Engineer: The target is a cyclic-phosphate processing Receiver domain-containing protein, possibly just one domain of it, and the binder is a nanobody.

Target: MNYKLFLDDERHPAEDGWVVARSSKEAIEIVTQRGMPQELALDHDLGFKVWGISGFGQSTEYDTSRTFVRWLIDELDAGRLKLPADFKYSVHSQNPVGSRWLLLTMADIVFQFQPV

Starting nanobody: EVQLVESGGGLVQPGGSLRLSCAASGVTKDRNIMGWFRQAPGKGREFVATHTMLTGDDRTNYADSVKGRFTISRDNAGNSVYLQMNSLRAEDTAVYYCLFRDIIDLRYIITKSYWGQGTQVTVSS

Computed backbone of the complex, before any changes:
């Protein structure tokens, strides 16, 4: 199950061999199906997404990888996912607040769930 | 080379308090994670608390089992981490291990974890 996951709504990874997710929902679906990736590359801002259309119009929601990362924490807490050995992550966001949030939060995840 | 020395363990009655200390030597930086794990007899190591330090920011995190009772803090230099343990229960009995992880690159973090020798906490009436 070794794979690398690149989460970004527009950009492509510079190297071959990445699975690309274009939304937090798509990233969740991929990890649900394939398990935790060996390497995770994250953008923060994933753009506006259109959700459930009602009789009075459509709903939109701004998507960020925070949704995916919070889901990941819940799954790790429940034991439904495990971090692989030598798990690696990177952040490629140009949003400094978002980038810092991702870096801090992923560092906490690795600290808590990958004791070596 | 980083070395960690835990201290402050001991025997305490239920409802009592202890303060654990962990001093890091070898490498001191303003970008790191320090925290505590514990291991009760016959069990695996269990996460207790973290203090993540990143230039201009810090953050704490706690296991649900200790929230509201334990407080993690750092000294001003950031070389030592403390765990204030209040309202202790028999289930808190364990060897408590300090953990240090350096944060080398904010955009791509590859870190090695360093463990202390452990300090025994026994909560018994």
């Amino acid at each position: 199950m070794n794979y690398k996951l690149f989460l970004d709504d527009e950009r492509h990874p510079a190297e071959d061999g990445w699975v690309v997710a274009r939304s937090s929902k798509e990233a969740i679906e991929i990890v649900t199906q394939r398990g935790m990736p060996q390497e995770l590359a994250l953008d923060h801002d994933l753009g506006f997404k259109v959700w459930g259309i009602s009789g009075f119009g459509q709903s939109t929601e701004y998507d960020t990888s925070r949704t995916f990362v919070r889901w990941l924490i819940d799954e790790l807490d429940a034991g439904r996912l495990k971090l692989p050995a030598d798990f690696k992550y990177s952040v490629h966001s140009q949003n400094p607040v978002g980038s810092r949030w991702l870096l801090l939060t992923m560092a906490d995840i690795v600290f808590q769930f990958q004791p070596v | 080379e980083v070395q960690l020395v835990e201290s402050g363990g001991g025997l305490v009655q239920p409802g009592g308090s202890l303060r654990l200390s962990c001093a890091a030597s070898g490498v001191t930086k303003d970008r790191n994670i320090m925290g505590w794990f514990r291991q009760a007899p016959g069990k695996g190591r269990e996460f207790v608390a973290t203090h993540t330090m990143l230039t201009g920011d810090d953050r704490t995190n706690y296991a649900d089992s200790v929230k509201g009772r334990f407080t993690i803090s750092r000294d001003n230099a950031g070389n030592s981490v403390y765990l204030q343990m209040n309202s202790l229960r028999a289930e808190d009995t364990a060897v408590y291990y300090c953990l240090f992880r350096d944060i080398i690159d904010l955009r791509y973090i590859i870190t090695k974890s360093y463990w202390g020798q452990g300090t025994q906490v026994t909560v018994s009436s």

Where is the site?

Analyst: It covers the target's helical stretch from R100 to Q112, the strand around Y89 and the tail ending at V116. Numbering runs sequentially along each chain, without an antibody scheme. Every structure and binding effect here is a computed prediction, never a measurement.

Engineer: The first step mutates the nanobody with G35->S and G56->S. Is that a gain or a loss?

Analyst: Seemingly a large predicted loss. G35 in CDR1 grazes target F111, and G56 in CDR2 grazes target R100. The variant has no reliable pose. Either position may lack room for a side chain, but the pair cannot be separated.

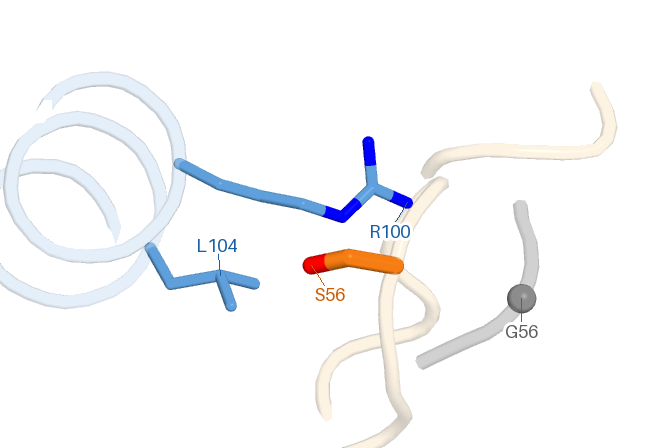
G56->S is overlaid on the earlier pose near target R100 and L104, with the old side chain gray, the new orange and target residues blue. Throughout, dashed lines are the polar contacts of just the one model drawn; only those that persist from model to model count as bonds in the text.

Engineer: Is it true that L106->N leaves binding unaffected?

Analyst: No, predicted binding drops. This CDR3 leucine rests against target L103, and the asparagine variant cannot be placed confidently. A polar amide probably suits that hydrophobic neighbor poorly.

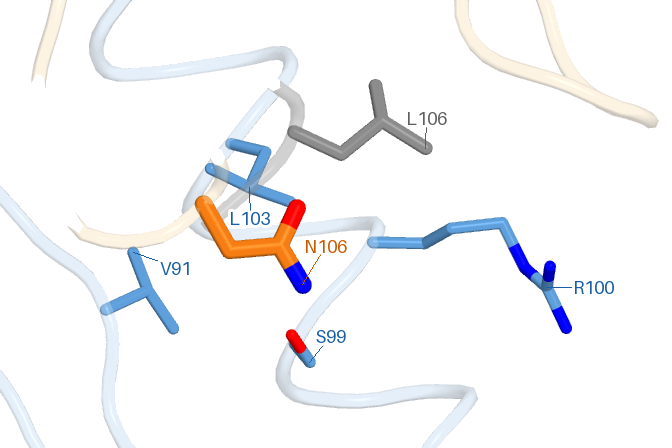
L106->N is shown with target V91, S99, R100 and L103.

Engineer: Choose a label for L54->W with R107->L: beneficial, detrimental or neutral.

Analyst: Detrimental, as modelled. L54 in CDR2 lies against target R100 and L104, while R107 in CDR3 makes a backbone hydrogen bond with target V91. The new pose is uncertain, so either added bulk or lost charge could be responsible.

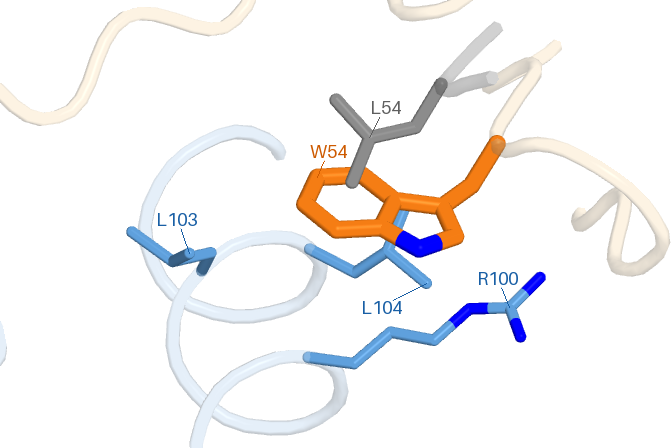
L54->W is shown with target R100, L103 and L104.

Engineer: True or false: I33->A binds less tightly than the current lead.

Analyst: False; it is predicted to bind more tightly and becomes the current lead. In CDR1, isoleucine touches target A107 and F111, whereas alanine keeps only F111. Binder L54 also reaches target L103. The smaller side chain may let the nanobody settle better against the helix.

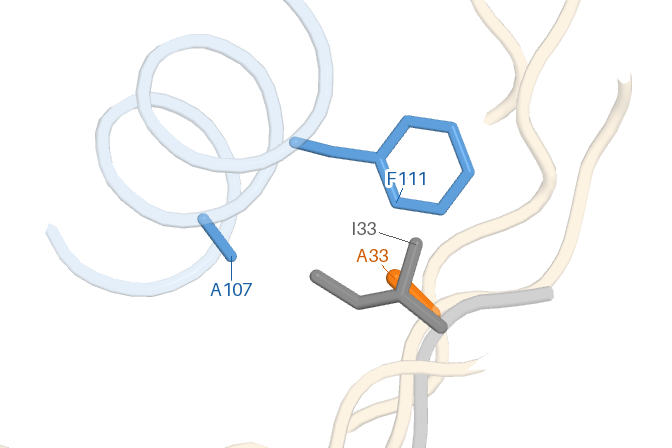
I33->A is shown with target A107 and F111.

Engineer: Does G35->E bind more tightly than the current lead?

Analyst: No; predicted binding is much weaker, with no dependable pose. Replacing the glycine beside target F111 probably forces both bulk and charge into a tight, hydrophobic spot.

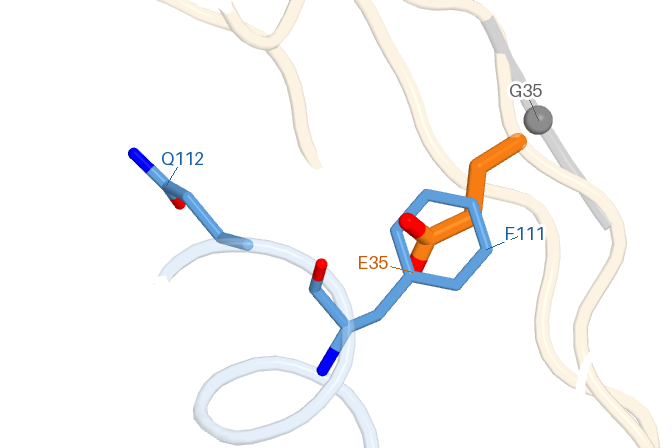
G35->E is overlaid on the earlier pose near target F111 and Q112.

Engineer: Is T52->Q with D57->V a gain or a loss?

Analyst: A predicted loss. In CDR2, T52 hydrogen-bonds to target D108, D57 forms a salt bridge with target R100, and both touch target L104. Valine cannot keep that bridge, and glutamine may overreach, but the unresolved pose leaves the cause open.

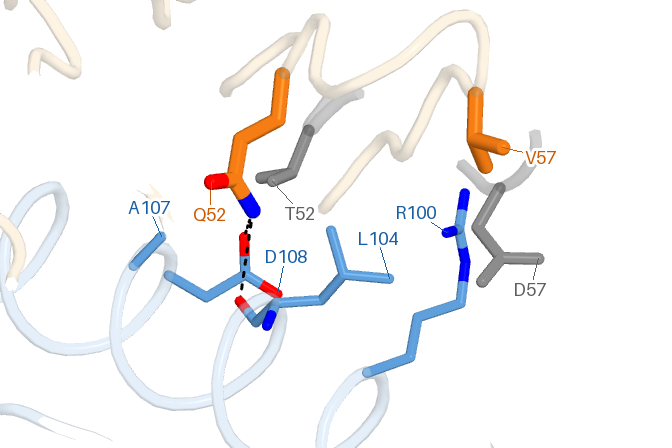
T52->Q and D57->V are shown with target R100, L104, A107 and D108.

Engineer: Would M34->W with L99->W leave binding unaffected?

Analyst: No, computed binding falls sharply. M34 in CDR1 only brushes target F111, while L99 in CDR3 sits against it. No convincing pose emerges. The tryptophans may crowd that ring or disturb the nanobody's own fold.

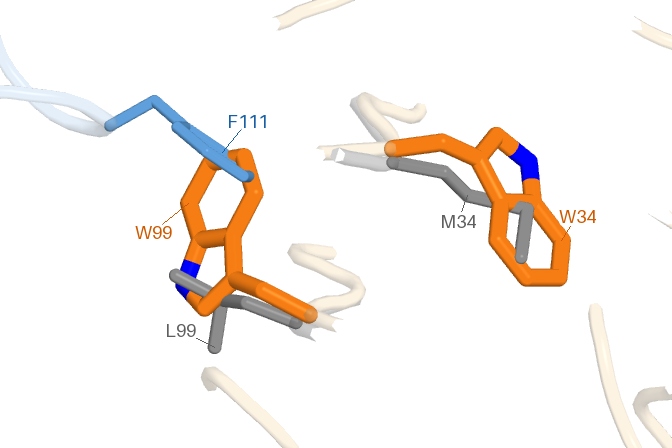
L99->W and M34->W are overlaid on the earlier pose near target F111.

Engineer: Which label fits G35->W?

Analyst: Strongly detrimental, by prediction, again without a trustworthy pose. Since an aromatic side chain fares badly here, as the acidic one does, the likely problem is space beside target F111.

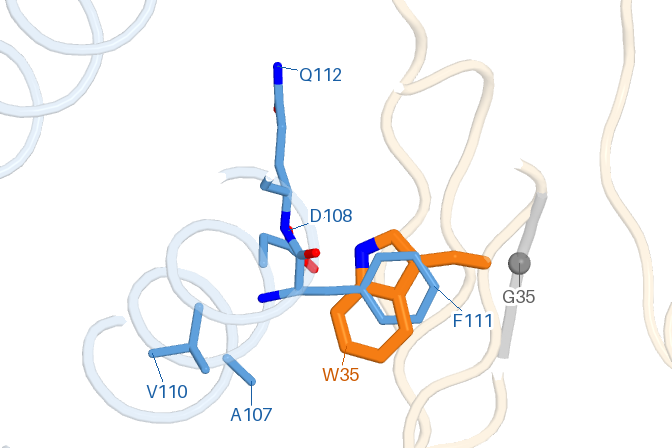
G35->W is overlaid on the earlier pose near target A107, D108, V110, F111 and Q112.

Engineer: True or false: R101->F binds less tightly than the current lead.

Analyst: False; modelled binding is tighter, and this becomes the current lead. The CDR3 arginine touches target F111 and hydrogen-bonds to target Q114 and the V110 backbone. Phenylalanine simply leans on V110. Elsewhere, binder F37 gains contact with target V116, and binder R59 forms a salt bridge with target D108. The long, charged arginine may cost more than its bonds repay.

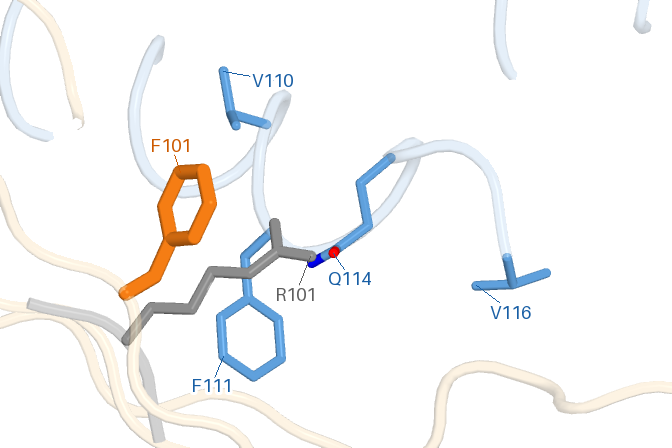
R101->F is shown with target V110, F111, Q114 and V116.

Engineer: Does T52->P with I109->L bind more tightly?

Analyst: No; predicted binding is far weaker, and the pose shifts. Proline has no steady contact, giving up target L104 and the bond to D108. In CDR3, I109 skims target K88 and Y89, whereas leucine presses on Y89 and A107. Some contacts appear elsewhere, but binder F47 leaves target F111 and binder D57 loses its bridge to target R100. Proline may distort CDR2, though neither mutation is isolated.

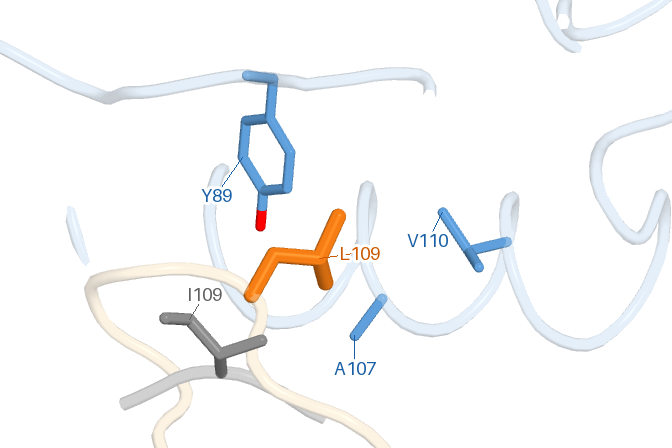
I109->L is shown near target Y89, A107 and V110, with the old binder overlaid on the new pose.

Engineer: Is F101->N with I103->L a gain or a loss?

Analyst: A large predicted gain, and both CDR3 mutations enter the current lead. Binder position 101 trades target V110 for contact with F111 and a hydrogen bond to Q114. Binder position 103 stays against target A107, and binder Y108 picks up target K88. Asparagine plausibly supplies a polar bond without arginine's length or charge, but the leucine may share the credit.

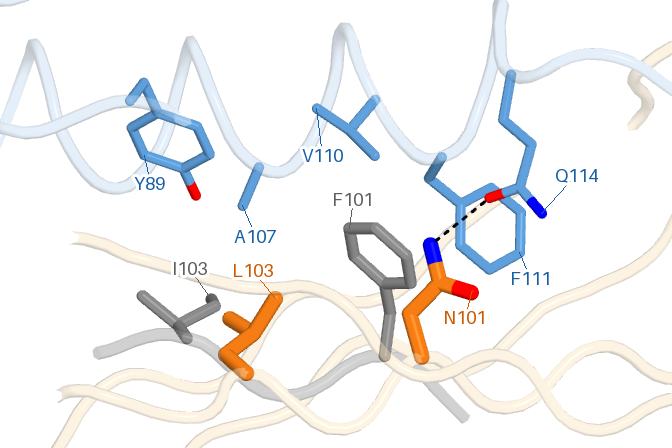
F101->N and I103->L are shown with target Y89, A107, V110, F111 and Q114.

Engineer: Is it true that A33->L leaves binding unaffected?

Analyst: No, expected binding drops steeply. Leucine keeps target F111 and adds A107, as isoleucine did. Despite gains elsewhere, binder N101 loses its bond to target Q114, binder L103 leaves target A107, and binder Y108 leaves target K88. Bulk here seems to dislodge CDR3.

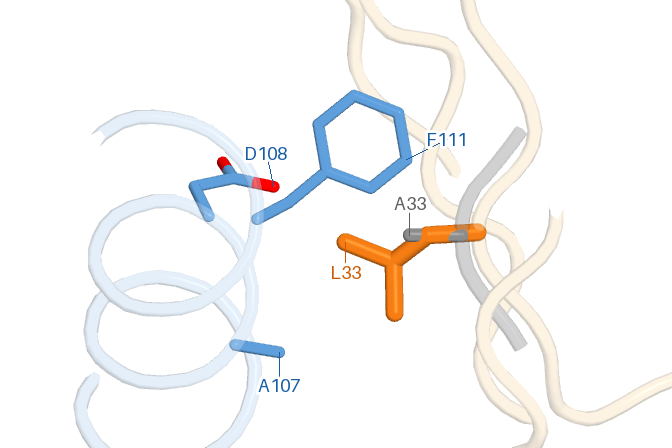
A33->L is shown with target A107, D108 and F111.

Engineer: Is S113->L beneficial, detrimental or neutral?

Analyst: Detrimental, as computed. The CDR3 serine hydrogen-bonds to target Q114, whereas leucine only rests against Q114 and F111. Binder N101 loses its hold on both. New CDR2 backbone bonds to target R100 apparently cannot compensate for this disrupted polar cluster.

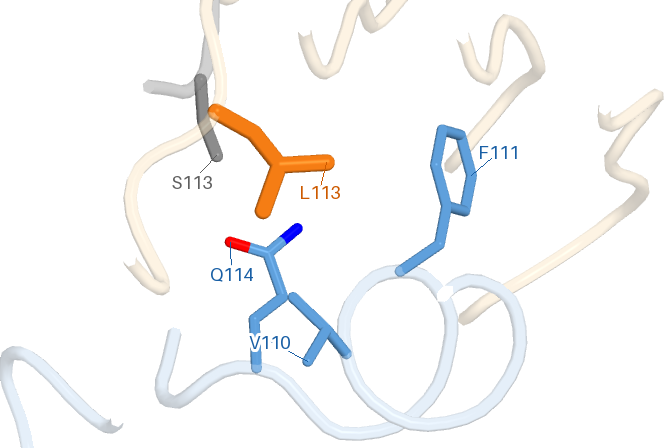
S113->L is shown with target V110, F111 and Q114.

Engineer: True or false: G35->W with R59->W binds less tightly than the current lead.

Analyst: True, far less tightly by prediction, with no credible pose. R59 in CDR2 lies on target L104, hydrogen-bonds to T105 and pairs with D108's charge, which tryptophan cannot do. However, G35->W beside target F111 already does badly alone, so R59's share is unknown.

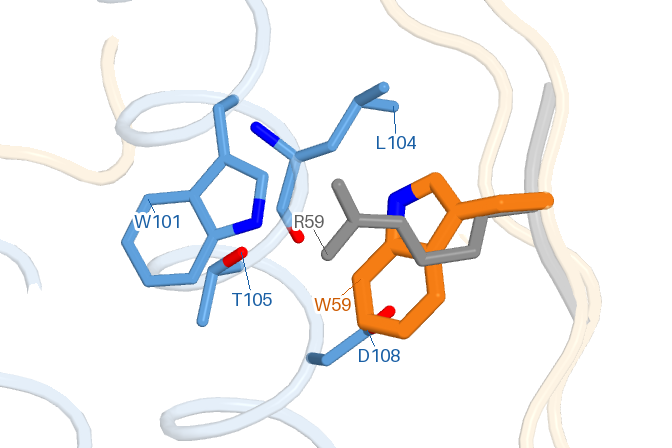
R59->W is overlaid on the earlier pose near target W101, L104, T105 and D108.

Engineer: Does T52->I with T111->N bind more tightly?

Analyst: No; modelled binding is weaker. Isoleucine touches target L104, A107 and D108 but lacks threonine's hydrogen bond to D108. Binder R59 also loses its bridge to that aspartate, although binder N61 gains a bond to it. CDR3 position 111 stays against target V110. A hydrophobic group beside the acid is a plausible cause, but unproven in this pair.

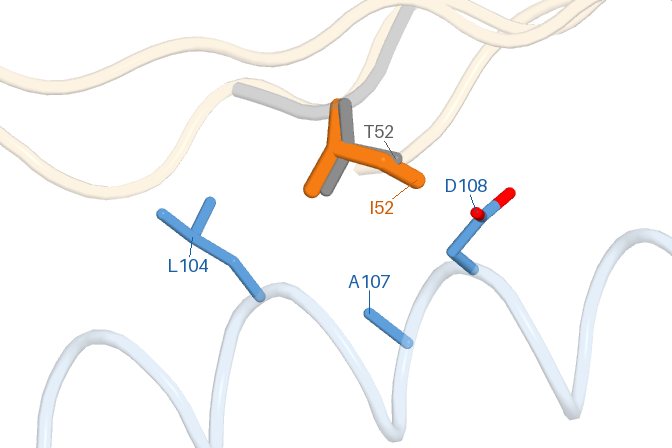
T52->I is shown with target L104, A107 and D108.

Engineer: Which design comes out best overall?

Analyst: The one carrying I33->A, R101->N and I103->L. Its predicted binding is far better than the start's, with a confidently modelled interface.

Final nanobody: EVQLVESGGGLVQPGGSLRLSCAASGVTKDRNAMGWFRQAPGKGREFVATHTMLTGDDRTNYADSVKGRFTISRDNAGNSVYLQMNSLRAEDTAVYYCLFNDLIDLRYIITKSYWGQGTQVTVSS

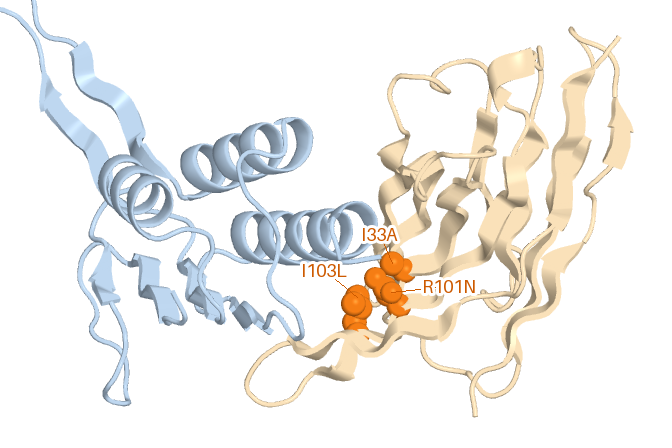
The final complex shows the target in pale blue, the binder in pale orange and side chains differing from the start as orange spheres.

Engineer: What does this target want from a binder?

Analyst: The predictions favor an uncrowded, largely hydrophobic cradle for target F111, formed by binder A33, F37, F47, T50 and L99, with glycine kept at 35. They also favor leucines at binder 54, 103 and 106, along the helix face bearing target L103, L104 and A107.

Around that, the favored design matches polar groups: binder T52 and R59 with target D108, binder D57 with target R100, and compact binder N101 and S113 with target Q114. Support for T52, D57, R59 and the leucines at 54 and 103 rests on contacts and combined mutations, so it is less certain.

Avoid bulk at binder 33, side chains at 35, a polar amide at 106, and swapping hydrogen bonds at 52 or 113 for hydrophobic contact. Extra contact alone does not mean better predicted binding.